Side-chain replacements in an antibody Fv against a Parcubacteria DNA-binding protein

The starting design was an antibody Fv modelled across the strands and adjoining loops of a DNA-binding protein from the Parcubacteria group. All structures and binding outcomes here were predicted by computation, and none was measured.

Target: MAEINNVAAVLATKTVKGGGRTYFFDLRESKKGNKYVQVTESRRGQDGQNIRNTLFLFPDHAQEFQSALNEIIEQV

Starting design: VH: QVQLVQSGAEVKKPGASVKVSCKASGYTFTKYAIVWVRQAPGQGLEWMGDLDIKKEKRFYSENFKGRVTMTRDTSTSTVYMELSSLRSEDTAVYYCARENLYLNYFDHWGQGTLVTVSS VL: DIQMTQSPSSLSASVGDRVTITCQASQDISEYLSWYQQKPGKAPKLLIYYTDQLADGVPSRFSGSGSGQDYTLTISSLQPEDFATYYCLQNYRKEGTFGQGTKLEIK

This is the structural model for those sequences.
Amino acid sequence: MAEINNVAAVLATKTVKGGGRTYFFDLRESKKGNKYVQVTESRRGQDGQNIRNTLFLFPDHAQEFQSALNEIIEQV
Amino acid sequence: QVQLVQSGAEVKKPGASVKVSCKASGYTFTKYAIVWVRQAPGQGLEWMGDLDIKKEKRFYSENFKGRVTMTRDTSTSTVYMELSSLRSEDTAVYYCARENLYLNYFDHWGQGTLVTVSS
Amino acid sequence: DIQMTQSPSSLSASVGDRVTITCQASQDISEYLSWYQQKPGKAPKLLIYYTDQLADGVPSRFSGSGSGQDYTLTISSLQPEDFATYYCLQNYRKEGTFGQGTKLEIK
Repeated sequence: MAEINNVAAVLATKTVKGGGRTYFFDLRESKKGNKYVQVTESRRGQDGQNIRNTLFLFPDHAQEFQSALNEIIEQV
Repeated sequence: QVQLVQSGAEVKKPGASVKVSCKASGYTFTKYAIVWVRQAPGQGLEWMGDLDIKKEKRFYSENFKGRVTMTRDTSTSTVYMELSSLRSEDTAVYYCARENLYLNYFDHWGQGTLVTVSS
Repeated sequence: DIQMTQSPSSLSASVGDRVTITCQASQDISEYLSWYQQKPGKAPKLLIYYTDQLADGVPSRFSGSGSGQDYTLTISSLQPEDFATYYCLQNYRKEGTFGQGTKLEIK
């Protein structure tokens, strides 16, 4: 898909819901077409406010991160 | 250690061109972009343009369109910024900086190069 | 292009004060906003990237927040070494744009 004027930042998303939390896994594209993954945890705080925590998975280490997570999940 | 070392100060006449170099070391040159930012005396920072080293994709500020050219030499890990048709208003310190390819911030800066344009 | 309006243009404060500097973009910049500190005669130094991510080696008294068009840098307890000029940068699309700067003076 051709990028038009660098307006699209999120190319795809997957959502996981559970336990009062929503996790967003976004494939994002920087202004020069470099892709990365952003993971956002969203939950509702005590005062009803939206609480977000964000981390970034860049191409250099994204596969290593995935492998580490899989290994630890196997022990759950 | 990440270092960006720029070429020395330049004095130019109006109408001339200047080419400032920025030599990178201490990191994988092709995994980043390089940005050029200038600062006129007593003034704020002005974004000029950036260059993705691997893709060779460029954006320039409209304020400089047609006057600024950015190139790189991967064999020497060096980026060049050339500004043509110089005016007295182009007198400034010119900085290069390393730009993150994903989140677009500038984490390491060169020492700056003073370019003085006077008749 | 995207205009950045930074305020205030200058500010005087005492050691220990909470200081707030704001930047407003002319359009949504999707949190692609970073903050830089510059002391006289030196290159700028990165403080915060992507709105609220603290750069390595930057003291935790610095924090960022915002979304859409409105962004804020906060210094929770001002120290003498924080005397500097502060700039925001949007770098969302094509051209980047700096705010005009905020000169922070210690009383």

Numbering runs sequentially along each chain. Heavy-chain Tyr102 and Leu103, in CDR-H3, covered an aromatic patch formed by target Tyr36, Phe56 and Phe58, while light-chain Tyr32 and Tyr50 hydrogen-bonded to target Tyr36 and Gln38, respectively. A target loop presented Lys31 and Lys32 to acidic residues: heavy-chain Asp50 paired with both, and heavy-chain Glu99 with the latter. CDR-L3 lay against target Asn6 and Val7.

1. The design with heavy-chain asparagine 104 to histidine and light-chain tyrosine 92 to leucine was predicted to be about as able to bind as the starting design, which remained the current lead. The histidine sat closer against target Ser30 and Lys31. The leucine rested on target Val7 but lacked the tyrosine's hydrogen bond to its backbone, and heavy-chain Glu99 lost its salt bridge to target Lys32. Gains and losses may have cancelled.

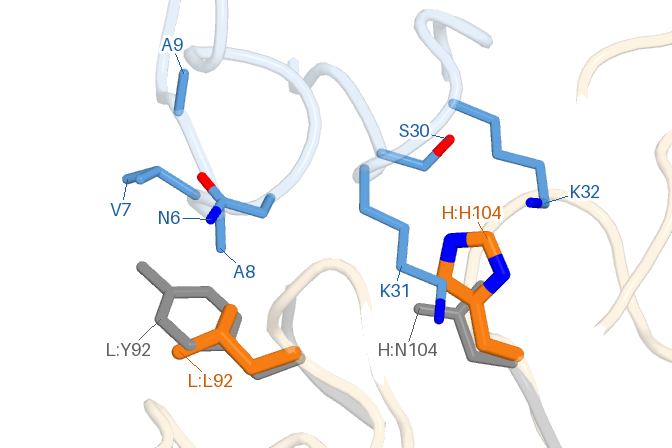
Light-chain tyrosine 92 to leucine and heavy-chain asparagine 104 to histidine near target Val7, Ser30 and Lys31, with old side chains gray, new ones orange and target residues blue. Each close-up shows one of several predicted models, with close polar atoms joined by dashes; the text follows the consensus of the predictions, so the two can differ.

2. With heavy-chain alanine 33 to aspartate and light-chain arginine 93 to tyrosine, the modelled Fv gripped the target more tightly and became the current lead. The aspartate formed a salt bridge with target Lys32, which the alanine had only grazed. The tyrosine made less contact with target Asn6 and Val7 than the arginine had, and heavy-chain Asp52 and Lys55 lost hydrogen bonds. Better charge matching plausibly outweighed this, though either replacement could have contributed.

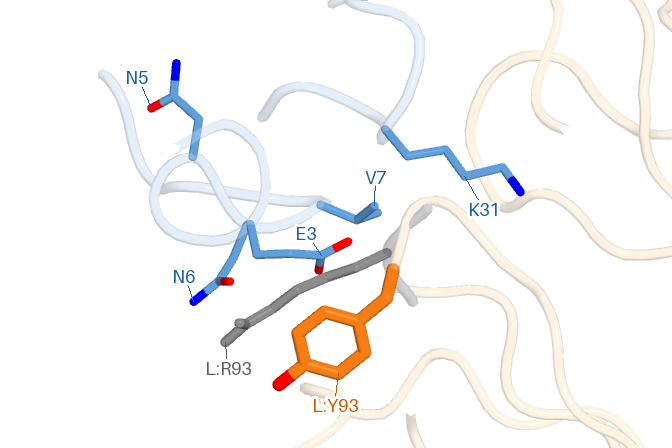
Light-chain arginine 93 to tyrosine near target Asn6, Val7 and Lys31.

3. Changing heavy-chain leucine 103 to glutamate and light-chain tyrosine 92 to alanine impaired predicted binding, and neither was kept. The leucine had spanned target Tyr36, Phe56 and Phe58, whereas the glutamate held only the last. The alanine made a backbone hydrogen bond to target Ala8 but gave up the tyrosine's packing there and on Val7. Lost nonpolar contact at either site could explain the decline.

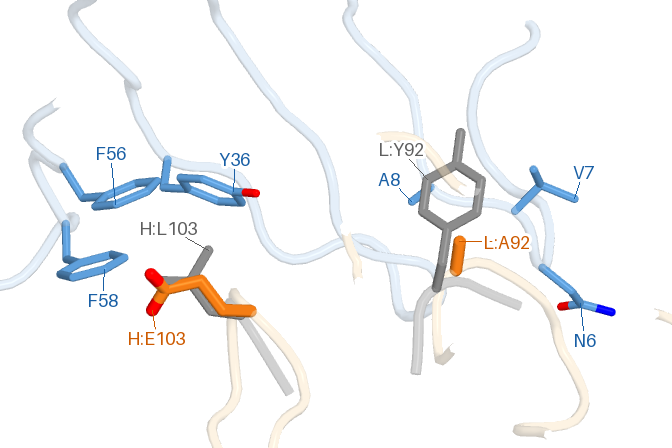
Light-chain tyrosine 92 to alanine and heavy-chain leucine 103 to glutamate near target Val7, Ala8, Tyr36 and Phe58.

4. Heavy-chain leucine 101 to phenylalanine and light-chain tyrosine 32 to tryptophan yielded a looser predicted binder, so the current lead stood. The phenylalanine leaned on target Asn34, but a backbone hydrogen bond to target Ser30 disappeared. The tryptophan still touched target Ala8 and Tyr36, without the tyrosine's hydrogen bond to the latter. Extra bulk may have been a poor exchange for polar contacts.

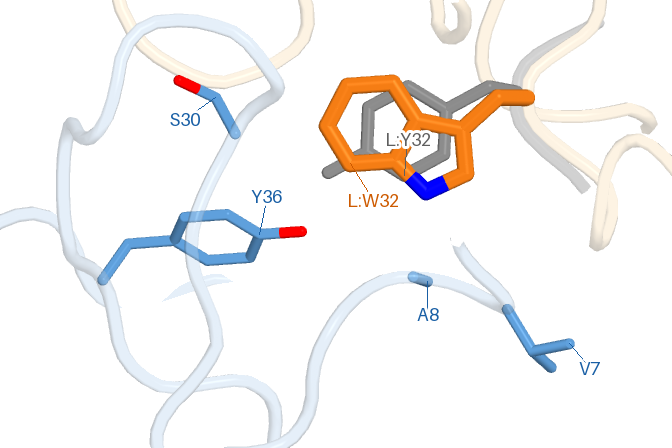
Light-chain tyrosine 32 to tryptophan near target Ala8 and Tyr36.

5. Heavy-chain lysine 31 to arginine with heavy-chain leucine 103 to isoleucine was expected to leave the Fv about as able to bind, and was not adopted. Either basic residue merely skimmed target Asp60. The isoleucine stayed on target Tyr36 and Phe56 but let go of Phe58, apparently at little cost in this pairing.

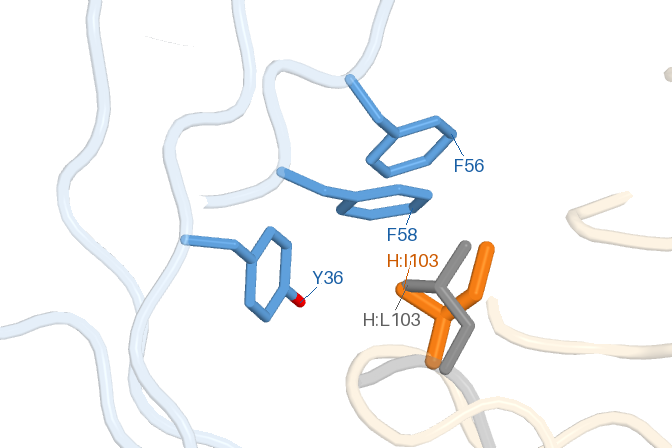
Heavy-chain leucine 103 to isoleucine near target Tyr36, Phe56 and Phe58.

6. The design carrying heavy-chain aspartate 33 to tryptophan and light-chain tyrosine 92 to valine was computed to grip less tightly and was set aside. The tryptophan lay against target Lys32 but could not pair with its charge as the aspartate had. The valine kept contact with target Val7 and lost Ala8. The Fv also shifted on the target, making the cause harder to assign.

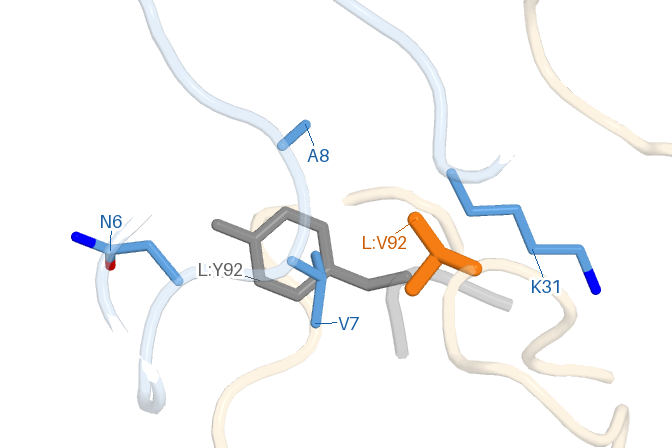
Light-chain tyrosine 92 to valine near target Val7 and Ala8.

7. Combining heavy-chain leucine 103 to isoleucine with light-chain glutamine 53 to tyrosine weakened modelled binding, leaving the current lead in place. The isoleucine again lost target Phe58, while the tyrosine hydrogen-bonded to the backbone of target Thr54, which the glutamine had scarcely reached. Since design 5 tolerated the isoleucine, suspicion fell on the tyrosine, although its contacts did not explain a penalty.

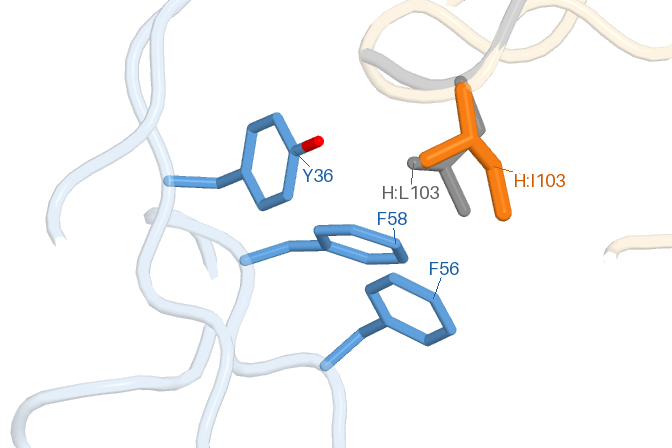
Heavy-chain leucine 103 to isoleucine beside target Tyr36, Phe56 and Phe58.

8. Serine 30 to aspartate, lysine 94 to leucine and glycine 96 to serine, all light-chain replacements, yielded a tighter predicted binder that became the current lead. The aspartate turned a glancing contact with target Arg28 into a salt bridge. The leucine kept the backbone hydrogen bond to target Lys31 and added another to target Asn6. The new serine hydrogen-bonded to target Lys31, taking over from light-chain Asn91. Together they probably suited this basic surface by adding negative charge and removing positive charge.

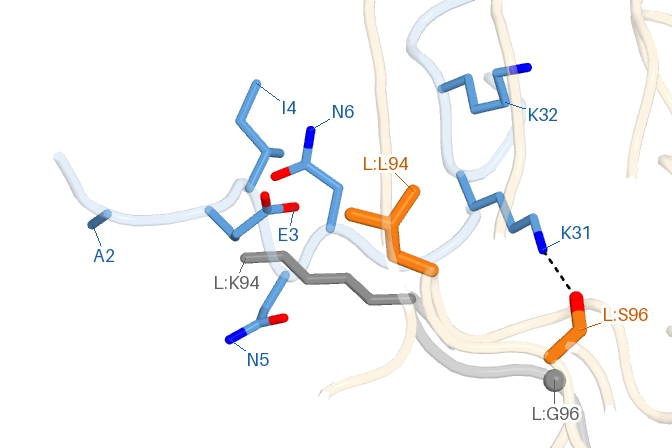
Light-chain lysine 94 to leucine and glycine 96 to serine near target Asn6, Lys31 and Lys32.

9. Heavy-chain aspartate 33 to lysine, heavy-chain leucine 101 to serine and light-chain tyrosine 92 to alanine were predicted to leave the Fv far less able to bind, and were discarded. The complex could not be placed reliably, so the new contacts were unknown. The old residues had engaged target Lys32, Asn34, and Val7 with Ala8, respectively. Reversing the charge opposite target Lys32 was one likely contributor.

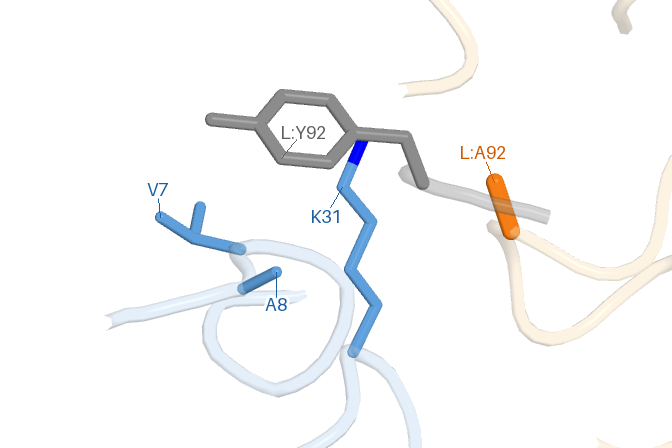
Light-chain tyrosine 92 to alanine, with target Val7, Ala8 and Lys31.

10. With heavy-chain aspartate 50 to glutamate and light-chain tyrosine 50 to leucine, the modelled Fv held the target less tightly, and the current lead stayed. The longer acid reached target Lys31 as well as Lys32. The leucine remained on target Phe56 but, having no hydroxyl, lost the hydrogen bonds to target Arg28 and Gln38. Heavy-chain Leu103 also slipped off target Phe58. These losses may have outweighed the added charge pairing.

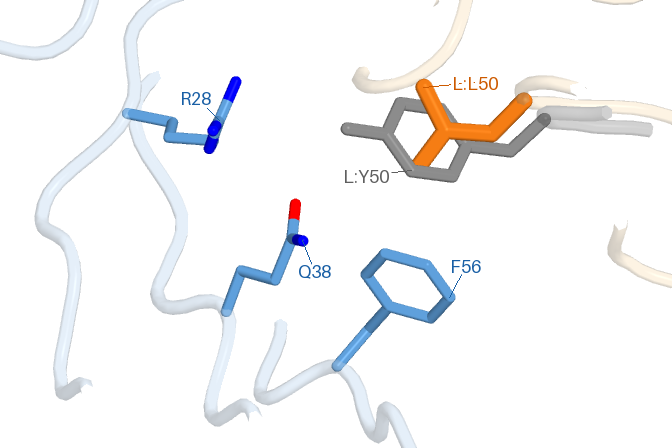
Light-chain tyrosine 50 to leucine near target Arg28, Gln38 and Phe56.

11. Changing heavy-chain lysine 31 to isoleucine, heavy-chain tyrosine 102 to aspartate and light-chain tyrosine 92 to phenylalanine severely impaired predicted binding, and none was retained. No trustworthy arrangement of the complex emerged. Heavy-chain Tyr102 had nestled among target Asn34, Lys35, Tyr36, Phe58 and Pro59, a space that a short, charged residue would probably fill poorly. Losing the lysine's salt bridge to target Asp60 may also have mattered.

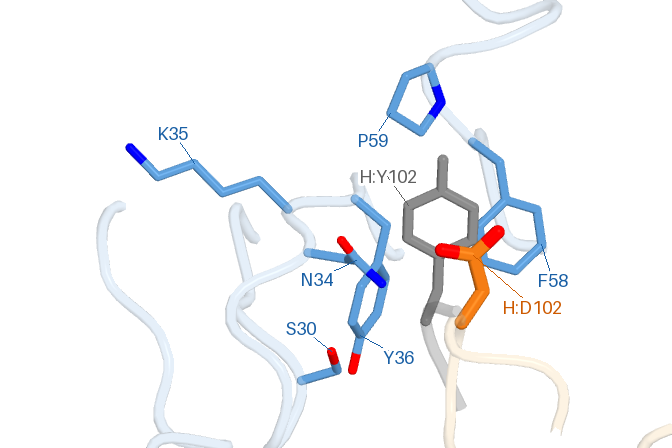
Heavy-chain tyrosine 102 to aspartate, with target Asn34, Tyr36, Phe58 and Pro59.

12. Heavy-chain asparagine 100 to tyrosine and heavy-chain leucine 103 to phenylalanine gave a looser computed binder and were dropped. The tyrosine pressed on target Phe58, which the asparagine had only brushed, and the phenylalanine covered the same aromatic patch as the leucine. Light-chain Tyr50 lost its packing on target Gln38, but the contacts otherwise offered little explanation.

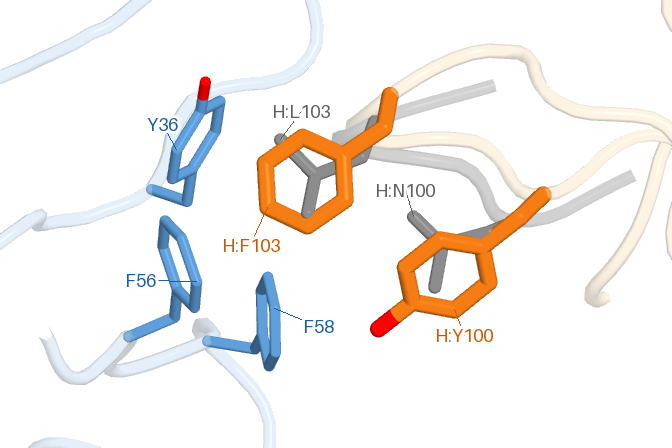
Heavy-chain leucine 103 to phenylalanine and asparagine 100 to tyrosine near target Tyr36, Phe56 and Phe58.

13. The design with light-chain tyrosine 93 to glycine and light-chain leucine 94 to isoleucine was expected to bind about as well as the current lead and did not displace it. The glycine gave up contact with target Val7, while the isoleucine added packing on target Asn6 and Lys31. The backbone hydrogen bonds survived at both positions, suggesting that the main chain did much of the work here.

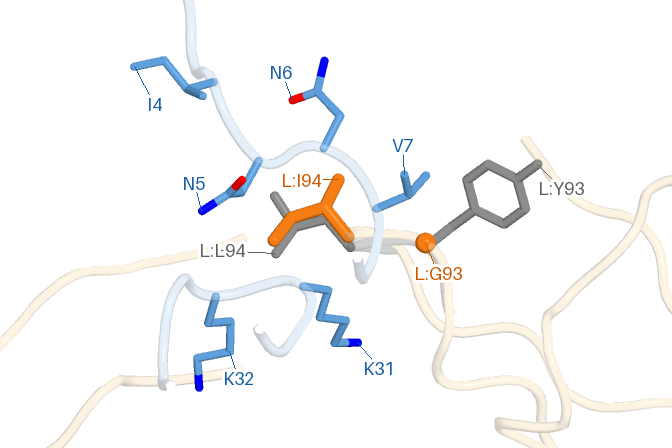
Light-chain leucine 94 to isoleucine and tyrosine 93 to glycine near target Asn6, Val7 and Lys31.

14. With light-chain asparagine 91 to glycine and light-chain leucine 94 to arginine, the Fv was predicted to grip about as tightly, and the current lead was unchanged. Asparagine and glycine alike hardly met target Lys31. The arginine preserved the backbone hydrogen bonds and lay along target Asn6, Lys31 and Lys32, where repulsion from the lysines may have offset the extra packing.

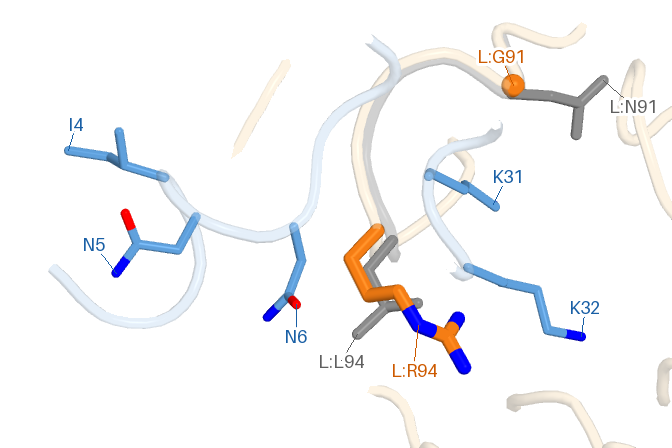
Light-chain leucine 94 to arginine and asparagine 91 to glycine near target Asn6, Lys31 and Lys32.

15. Pairing heavy-chain leucine 103 to aspartate with light-chain tyrosine 32 to phenylalanine greatly weakened computed binding, and neither went forward. The aspartate all but lost the target's aromatic patch. The phenylalanine touched target Ala8 and Arg28 but could not hydrogen-bond to Tyr36. As in design 3, an acid seemed ill suited to the patch, though the missing hydroxyl may have shared the blame.

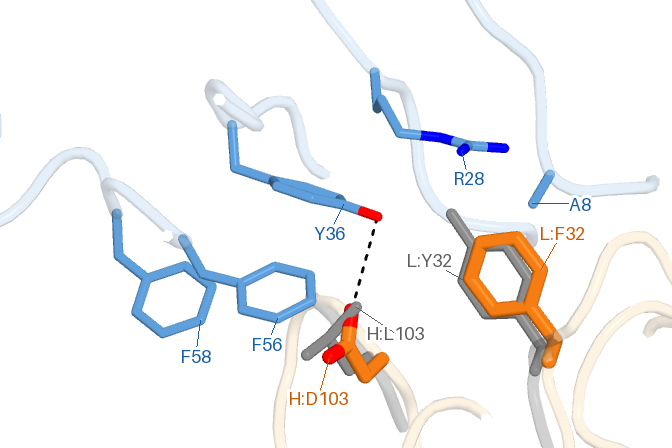
Light-chain tyrosine 32 to phenylalanine and heavy-chain leucine 103 to aspartate near target Ala8, Tyr36 and Phe56.

16. Aspartate 30 to arginine, tyrosine 92 to tryptophan and serine 96 to glycine, all light-chain replacements, produced a looser predicted binder and were not kept. The arginine forfeited the salt bridge to target Arg28, and the tryptophan sat on target Ala9 instead of Val7 and Ala8. The hydrogen bond to target Lys31 passed from the serine back to light-chain Asn91. Light-chain Glu31 also parted from target Arg52, so poorer charge matching probably contributed.

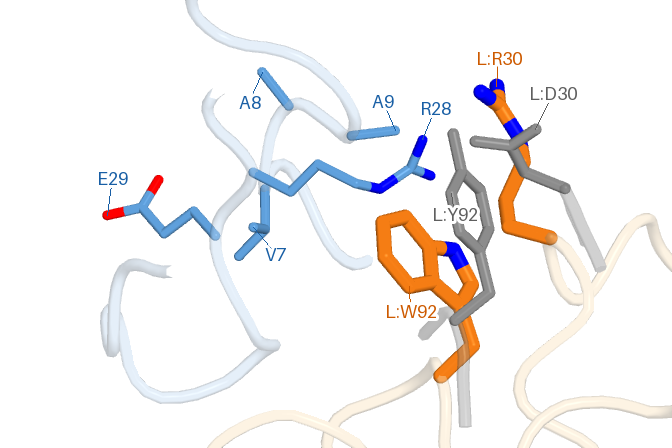
Light-chain tyrosine 92 to tryptophan and aspartate 30 to arginine near target Ala8, Ala9 and Arg28.

17. Heavy-chain asparagine 100 to glutamate with light-chain tyrosine 93 to alanine was predicted to leave the Fv better able to bind, and this design became the current lead. The glutamate, like the asparagine, only skirted target Phe58. The alanine lost packing on target Val7 but kept the backbone hydrogen bond to target Lys31, which gained a salt bridge from heavy-chain Glu99. The replaced residues' own contacts did not explain the gain, which may have been indirect or electrostatic.

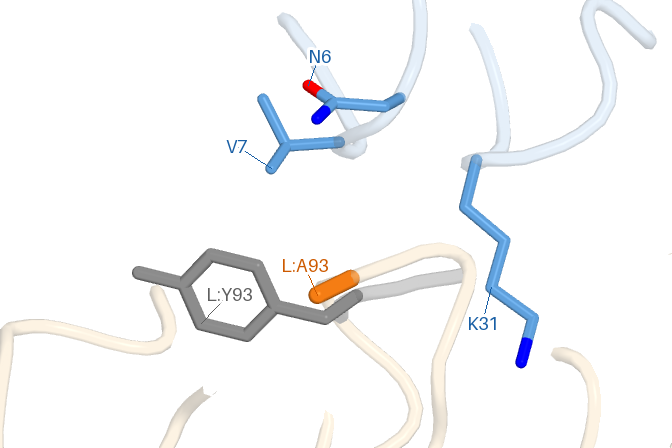
Light-chain tyrosine 93 to alanine near target Asn6, Val7 and Lys31.

Design 17 was the best overall, with far better predicted binding than the start and a confidently modelled interface. It carried heavy-chain Asp33 and Glu100 and light-chain Asp30, Ala93, Leu94 and Ser96.

Final design: VH: QVQLVQSGAEVKKPGASVKVSCKASGYTFTKYDIVWVRQAPGQGLEWMGDLDIKKEKRFYSENFKGRVTMTRDTSTSTVYMELSSLRSEDTAVYYCAREELYLNYFDHWGQGTLVTVSS VL: DIQMTQSPSSLSASVGDRVTITCQASQDIDEYLSWYQQKPGKAPKLLIYYTDQLADGVPSRFSGSGSGQDYTLTISSLQPEDFATYYCLQNYALESTFGQGTKLEIK

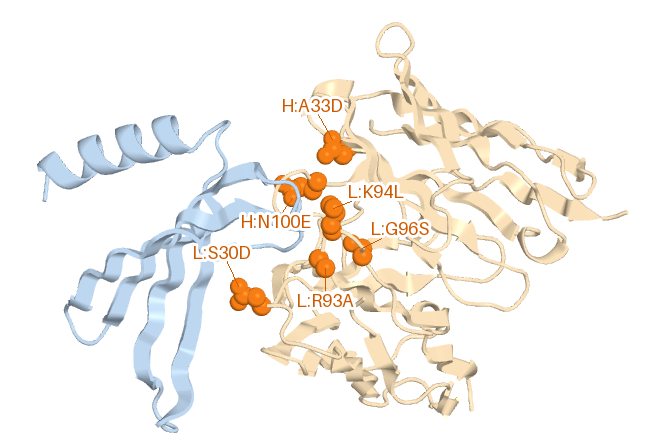
The whole final complex, with the target pale blue, the binder pale orange and side chains that differ from the start as orange spheres.

The predictions favored a hydrophobic center bordered by acids, although no replacement was tried alone and individual roles remain inferences. Against target Tyr36, Phe56 and Phe58, they favored tyrosine at heavy-chain 102 and a medium aliphatic residue such as leucine at heavy-chain 103. Acids at heavy-chain 33, 50 and 99 suited the target's Lys31 and Lys32 loop, aided by a serine hydroxyl at light-chain 96, while acids at light-chain 30 and 31 matched target Arg28 and Arg52. Hydrogen-bonding tyrosines were preferred at light-chain 32 and 50, and no design improved by replacing light-chain Tyr92 beside target Val7 and Ala8. Light-chain 93 and 94 bonded through their backbones and accepted varied side chains. The changes to avoid, on these predictions, were acids at heavy-chain 102 or 103, loss of the hydroxyl at light-chain 32 or 50, and positive charge at heavy-chain 33 or light-chain 30.